# Fitting a nanobody to Yarrowia YALI0A08195p

The surface this nanobody covers on YALI0A08195p, a Yarrowia protein, consists of several strands, their adjoining loops and a short helical turn. It mixes small hydrophobic side chains with polar and charged ones. All structures here are computed, and each effect on binding is a model's judgment of the interface, not a measurement.

Target, possibly one domain of the protein: MQFKTLSILTAATAALSAPIEARDAQQYSLQASIGPGATGLKPLQLHGNNIVYGLTQGYSDFRAEDDGDIIKLFAAGYPGLSLDVAQDGELTFKSPPEPKEGFTFKGDGNVQDLEFNGSQEFYSCADKILGPLHPQVVYVKTGDKYECENPVKFTIAATKQ

Starting nanobody: QVQLVESGGGLVQAGGSLRLSCAASRSNSSIYAMGWYRQAPGKQRELVADIRNGGYTDYADSVKGRFTIARDNAKNTAYLQMNSLKPEDTAVYYCNALSLLPNPSVLWGQGTQVTVSS

Structure prediction before any mutation:
Amino acid sequence: MQFKTLSILTAATAALSAPIEARDAQQYSLQASIGPGATGLKPLQLHGNNIVYGLTQGYSDFRAEDDGDIIKLFAAGYPGLSLDVAQDGELTFKSPPEPKEGFTFKGDGNVQDLEFNGSQEFYSCADKILGPLHPQVVYVKTGDKYECENPVKFTIAATKQ
Amino acid sequence: QVQLVESGGGLVQAGGSLRLSCAASRSNSSIYAMGWYRQAPGKQRELVADIRNGGYTDYADSVKGRFTIARDNAKNTAYLQMNSLKPEDTAVYYCNALSLLPNPSVLWGQGTQVTVSS
């Protein structure tokens, strides 16, 4: 029964036909806007499981899924990595994905602000050393204090792709 | 070409108020930030106030509590309400805007004289 062996190919063909489902979400570029003017724009980047800025190569796009009142954020091209906020306010990625509640985009048009729990204030701590390229870890202020004495404060511009 | 059109300056007595306006000459959904800098004679230009598309504001310490910046995104217009004006506020006020698309660029207005007399 040589034709029964071909039935295995039919099952594999069904698995290969599965649609790509990640295309219904909106992609964004996220940039730290440090101070007024264009000179302070720094793209947010994936570095390990951290969200950073200040690397000279590489960039990451982000994917947002609107689930009513909640924006679910992911690393674009990495559906297993969702954005998270650590206890100290550090922006990280979580795997397996569990999108952090509280993210929204505020403003109109193609360039908006990222918010977390109503705050548009993000920061970095220049005196913290992450590695040899000194990428800057991105924090959101979640409490009464910063993780350093002289935070570099900024907003995050969200530009639709 | 997008231009910023400023209005609302002039001469006012100390303790008085003025309201500056800055409008983009064309609709531009890519304007991320709008604000004012000021420059007095012989001094460096300094930030006065800035507002992001989402409403986040930043103020110079010297104007906090006296000046309020607001933005109407539908009109691409920012407003600076200046209250309790002091002679030290005398300067040329320059509106600016940061546009992010297609590439980041900074737009500047022509400048508006504000003079506060004692």

Numbering runs sequentially along each chain, without an antibody scheme. Each step mutates the running best, initially the starting nanobody, and is compared with it. Mutations are always in the binder.

## The strands around target D113 and T155

Step 1. What happens when S30T in CDR1, R52M in CDR2 and L100A in CDR3 are combined?

Prediction: Affinity falls sharply, and the binder cannot be placed reliably. Before mutation, R52 lies against target D113 and hydrogen-bonds to T155, L100 rests on target L41 and V111, and S30 grazes V111. Methionine lacks arginine's charge and donors, and alanine has little reach, but their effects cannot be separated.

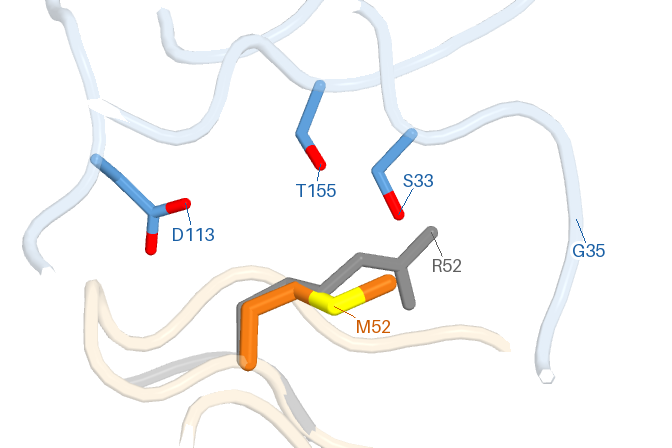
R52M, overlaid on the earlier pose near S33, D113 and T155, with the old side chain gray, the new one orange and target residues blue. Each close-up shows one of several predicted models, with close polar atoms joined by dashes; the text goes by what most predictions agree on, which may be fewer bonds.

Step 2. How does the binder fare with Y32F in CDR1 plus G54N and Y56S in CDR2?

Prediction: These are expected to hurt badly, leaving no trustworthy pose. Y32 normally covers target S33, V111, D113 and A157 and hydrogen-bonds to D113 and T155. G54 bonds through its backbone to target D113 and Q120, while Y56 lies across Q120, E121 and T155. Losing a hydroxyl, glycine's flexibility or an aromatic ring could each matter.

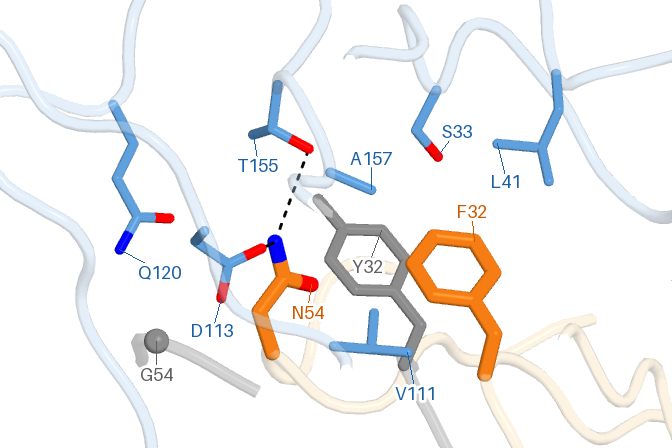
Y32F and G54N near target V111, D113, Q120 and T155.

Step 3. What do R52K and the CDR3 mutation P104T do?

Prediction: Affinity holds about level, and neither is kept. K52 only brushes target S33, D113 and T155, without arginine's hydrogen bond, while position 104 moves from target L41 to A38. Retaining a positive charge near D113 may be enough.

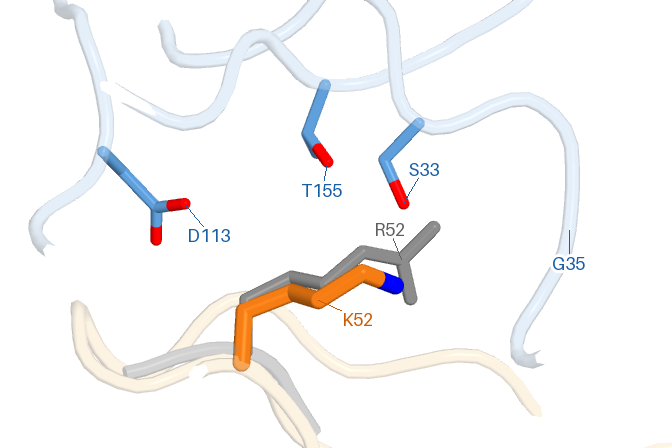
R52K near target S33, D113 and T155.

Step 4. What follows from pairing R52M with Y56D?

Prediction: Affinity drops steeply, and the docking becomes uncertain. Both original residues touch target T155. The pair removes a positive charge beside target D113 and swaps the ring beside target E121 for a carboxylate, so an inferred cause is a poor charge match with this acidic area.

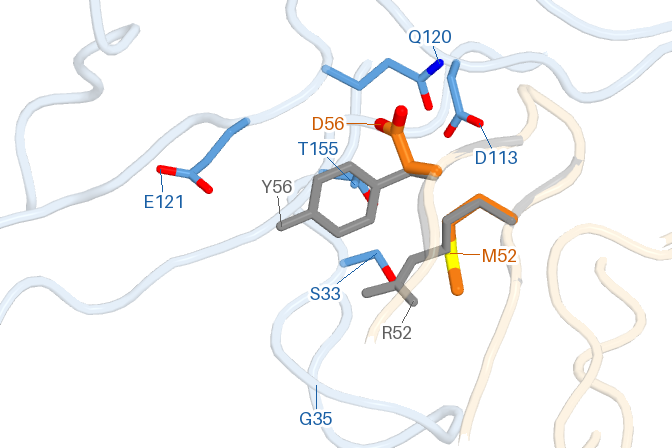
R52M and Y56D, overlaid on the earlier pose near target D113, Q120, E121 and T155.

Step 5. What is the effect of Y32W alone?

Prediction: It is expected to hurt, and Y32 stays. Tryptophan keeps the hydrogen bond to target D113 and also reaches L41, but loses the bond to T155. Binder R52 also stops pressing against T155. The site seems to favor tyrosine's size and hydroxyl over extra surface.

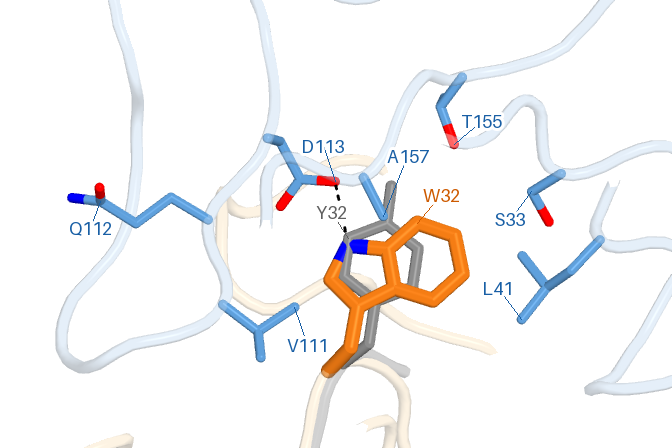
Y32W near target L41, V111, D113 and T155.

Step 6. How about Y56F alone?

Prediction: Affinity is essentially unchanged, so Y56 remains. Phenylalanine still covers target Q120, E121 and T155, although the backbone bond to Q120 disappears and binder S29 picks up target G109. The ring appears to matter more than the hydroxyl here.

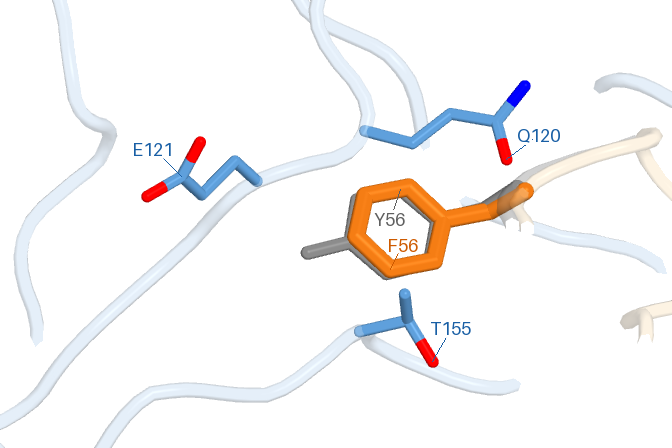
Y56F beside target Q120, E121 and T155.

## The helical turn at target A38

Step 7. What comes of S105E and V106D in CDR3?

Prediction: Affinity rises, and both mutations enter the running best. S105 has no lasting contact, and E105 only skims target A38. V106 rests against A38, whereas D106 meets target G37 and hydrogen-bonds to the A38 backbone. A carboxylate suits the free backbone NH groups at the start of a helix, which may explain the gain, though neither mutation is tested alone. The gain comes despite binder L100 leaving target L41.

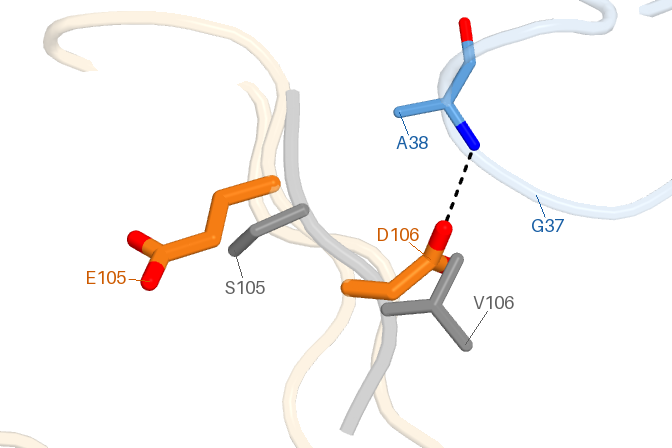
V106D and S105E beside target G37 and A38.

## The patch around target V111

Step 8. What does N53I do in CDR2?

Prediction: It is expected to help, and I53 is carried forward. Asparagine touches target G107 and hydrogen-bonds to the backbones of D108 and V111. Isoleucine trades these for contact with V111 and Q112. Meanwhile, binder R52 gains a bond to the target S33 backbone and settles against T155. Nonpolar burial and a better-seated loop plausibly outweigh the lost bonds.

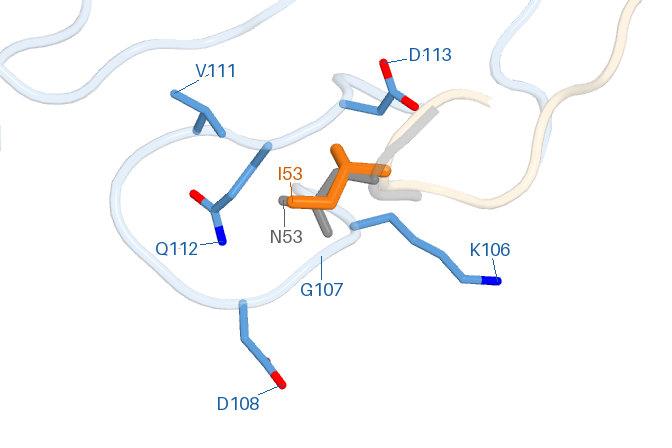
N53I near target G107, D108, V111 and Q112.

Step 9. How does G54Y combine with L100P?

Prediction: Affinity falls, and the pair is dropped. The pose shifts, with Y54 giving up glycine's backbone bonds to lie against target K106, G107, Q112 and D113 and bond to the V111 backbone. Binder I53 loses its contacts. P100 lacks leucine's hold on target V111 and may constrain CDR3, but this step cannot apportion the loss.

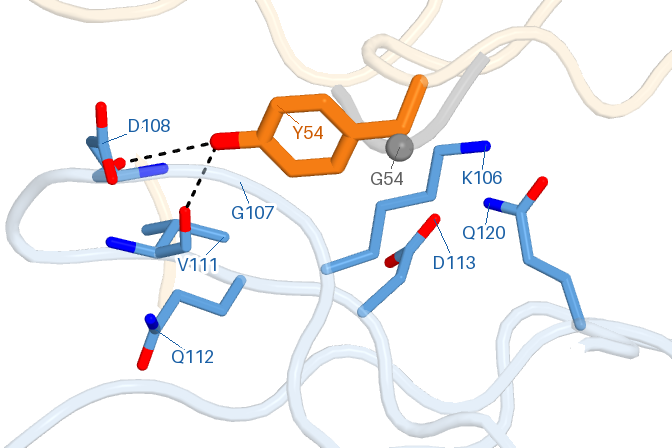
G54Y near target K106, G107, Q112 and D113.

Step 10. What happens with S30G, Y32T and G54Y?

Prediction: A large loss of affinity is expected, with no dependable pose. S30 scarcely meets target V111, and G54 bonds through its backbone to D113 and Q120. Threonine is probably too short to replace Y32 between target S33, D113, T155 and A157, making it a leading suspect.

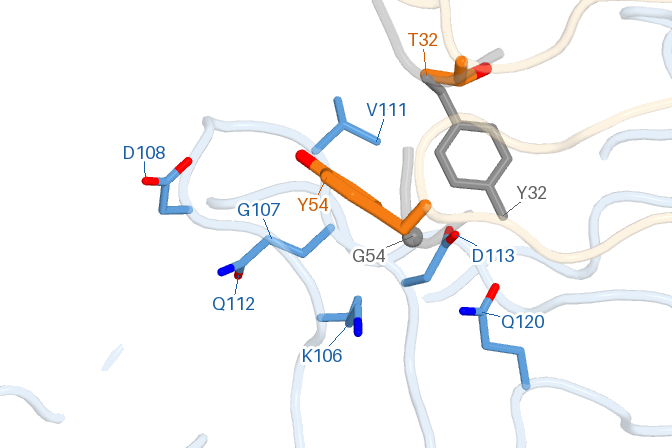
G54Y and Y32T, with target residues including V111, Q112 and D113.

Step 11. What is the result of R52Y with L101R in CDR3?

Prediction: Affinity falls a long way. Y52 makes only glancing contacts and loses arginine's bonds to the target S33 backbone and T155. L101 sits on target N110, V111 and T159, while R101 bonds to N110 but abandons V111. Binder L47 also leaves target P36. Either the lost polar bonds or the lost hydrophobic cover could be responsible.

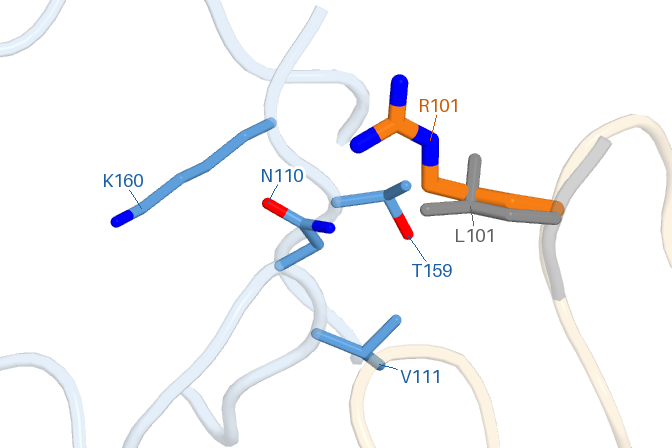
L101R near target N110, V111, T159 and K160.

Step 12. What do I53N and L101G do together?

Prediction: They are expected to hurt greatly. N53 recovers its bonds to the target D108 and V111 backbones, while G101 loses leucine's contacts with N110, V111 and T159. The drop exceeds the gain in step 8, suggesting that removing the side chain at 101 has its own cost.

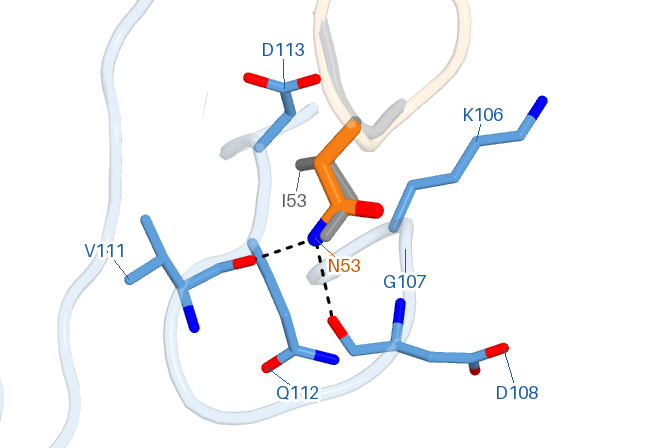
I53N near target G107, D108, V111 and Q112.

Step 13. How does L100I compare?

Prediction: It makes little difference to affinity, and L100 stays. Isoleucine keeps target V111 and adds L41, but binder I53 leaves V111 and R52 loses its bond to the target S33 backbone. Either branched hydrophobic side chain seems to fit.

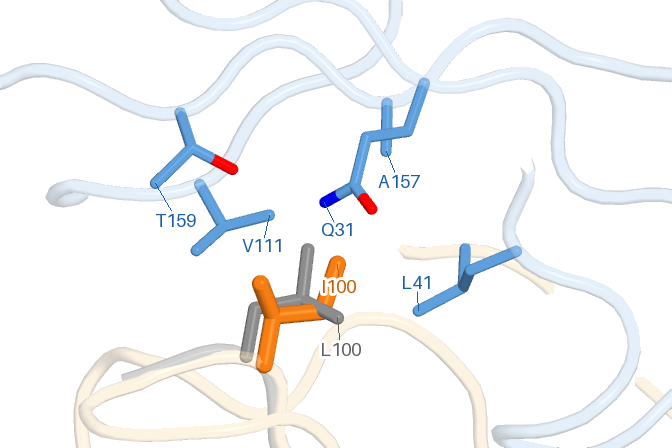
L100I near target L41, V111 and T159.

Step 14. What happens when G54Y accompanies L98M and L101F in CDR3?

Prediction: Affinity rises, and all three join the running best. The pose shifts, and Y54 spreads over target K106, G107, Q112 and D113, bonding to the V111 backbone and retaining glycine's backbone bond to Q120. Binder I53 again loses its contacts, while A33 and D50 reach target P36 and G35, respectively. M98 keeps leucine's contacts with target G37, A38 and L41, and F101 keeps those with N110, V111 and T159. Broader coverage may explain the gain, though no single mutation can be credited. Set beside step 9, this suggests that Y54 fares according to its companions.

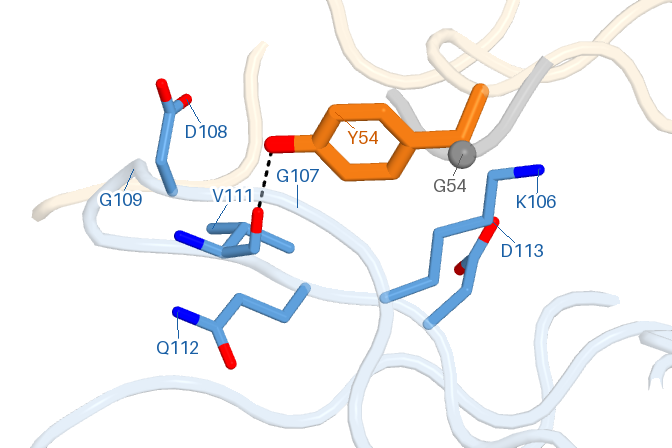
G54Y near target K106, G107, V111, Q112 and D113.

## The residues surrounding target T155

Step 15. How do Y32H, Y56N and F101S affect the complex?

Prediction: Affinity declines severely, and no reliable placement emerges. Y32 and Y56 both meet target T155, and F101 covers target N110, V111 and T159. Each replacement is smaller and more polar, so their combined coverage is probably too poor.

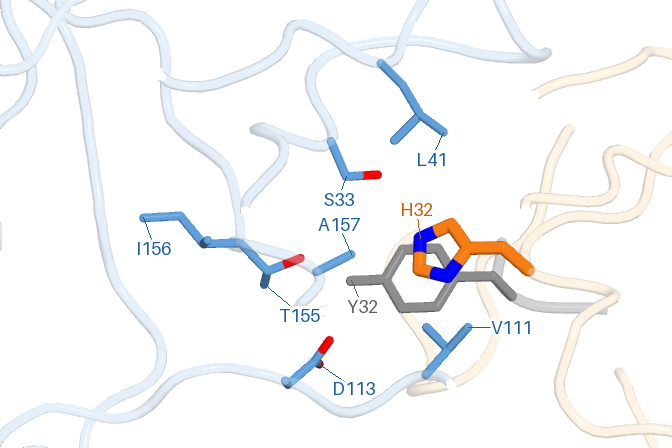
Y32H near target S33, D113, T155 and A157.

Step 16. What does R52F do alone?

Prediction: It is expected to hurt heavily, and the pose becomes uncertain. In the running best, R52 hydrogen-bonds to target S33 and T155 and to the backbones of S33 and G35. Phenylalanine can make none of these bonds. Since lysine is tolerated in step 3, while every variant with methionine, tyrosine or phenylalanine here loses badly, the position seems to need a flexible, positively charged side chain.

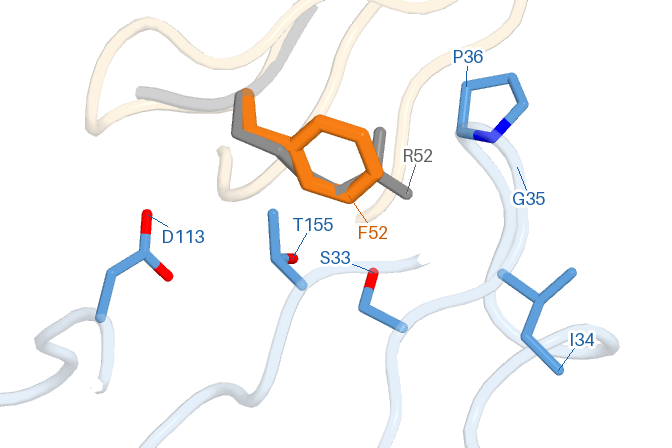
R52F, overlaid on the earlier pose near target S33, G35, D113 and T155.

## The whole interface

The overall best comes from step 14 and carries N53I, G54Y, L98M, L101F, S105E and V106D. Its interface is modelled with confidence, and its predicted affinity is far above that of the starting nanobody.

Best design: QVQLVESGGGLVQAGGSLRLSCAASRSNSSIYAMGWYRQAPGKQRELVADIRIYGYTDYADSVKGRFTIARDNAKNTAYLQMNSLKPEDTAVYYCNAMSLFPNPEDLWGQGTQVTVSS

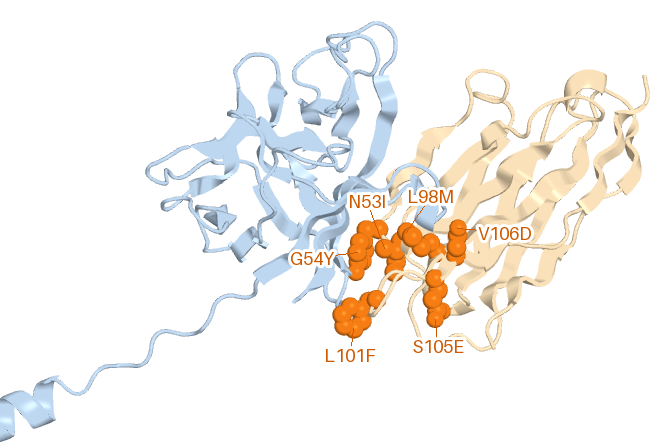
The final complex, with the target pale blue, the binder pale orange and side chains that differ from the start as orange spheres.

## What this target wants

At the polar center formed by target S33, D113 and T155, the predictions favor tyrosine at binder position 32 and arginine at 52, with lysine tolerated in the one setting tried. Position 56 suits an aromatic ring over target Q120 and E121.

Along target L41, V111 and T159, they favor substantial hydrophobic side chains at binder 98, 100 and 101. Isoleucine is preferred to asparagine at 53 while 54 is glycine, though it loses its contacts once Y54 covers the target's K106 to D113 stretch. That tyrosine is favored only alongside M98 and F101.

At the edges, the acidic pair E105 and D106 is favored near target A38. Binder Y37 and L47 cover target P36, and D58 forms a salt bridge with target K153, although binder K64 brings a like charge close by. Those last four binder positions are untested.

The predictions argue most directly against tryptophan at 32 and phenylalanine at 52. Combined mutations also caution against other uncharged residues at 52, losing the tyrosine at 32 or the ring at 56, and small, charged or proline residues at 100 and 101.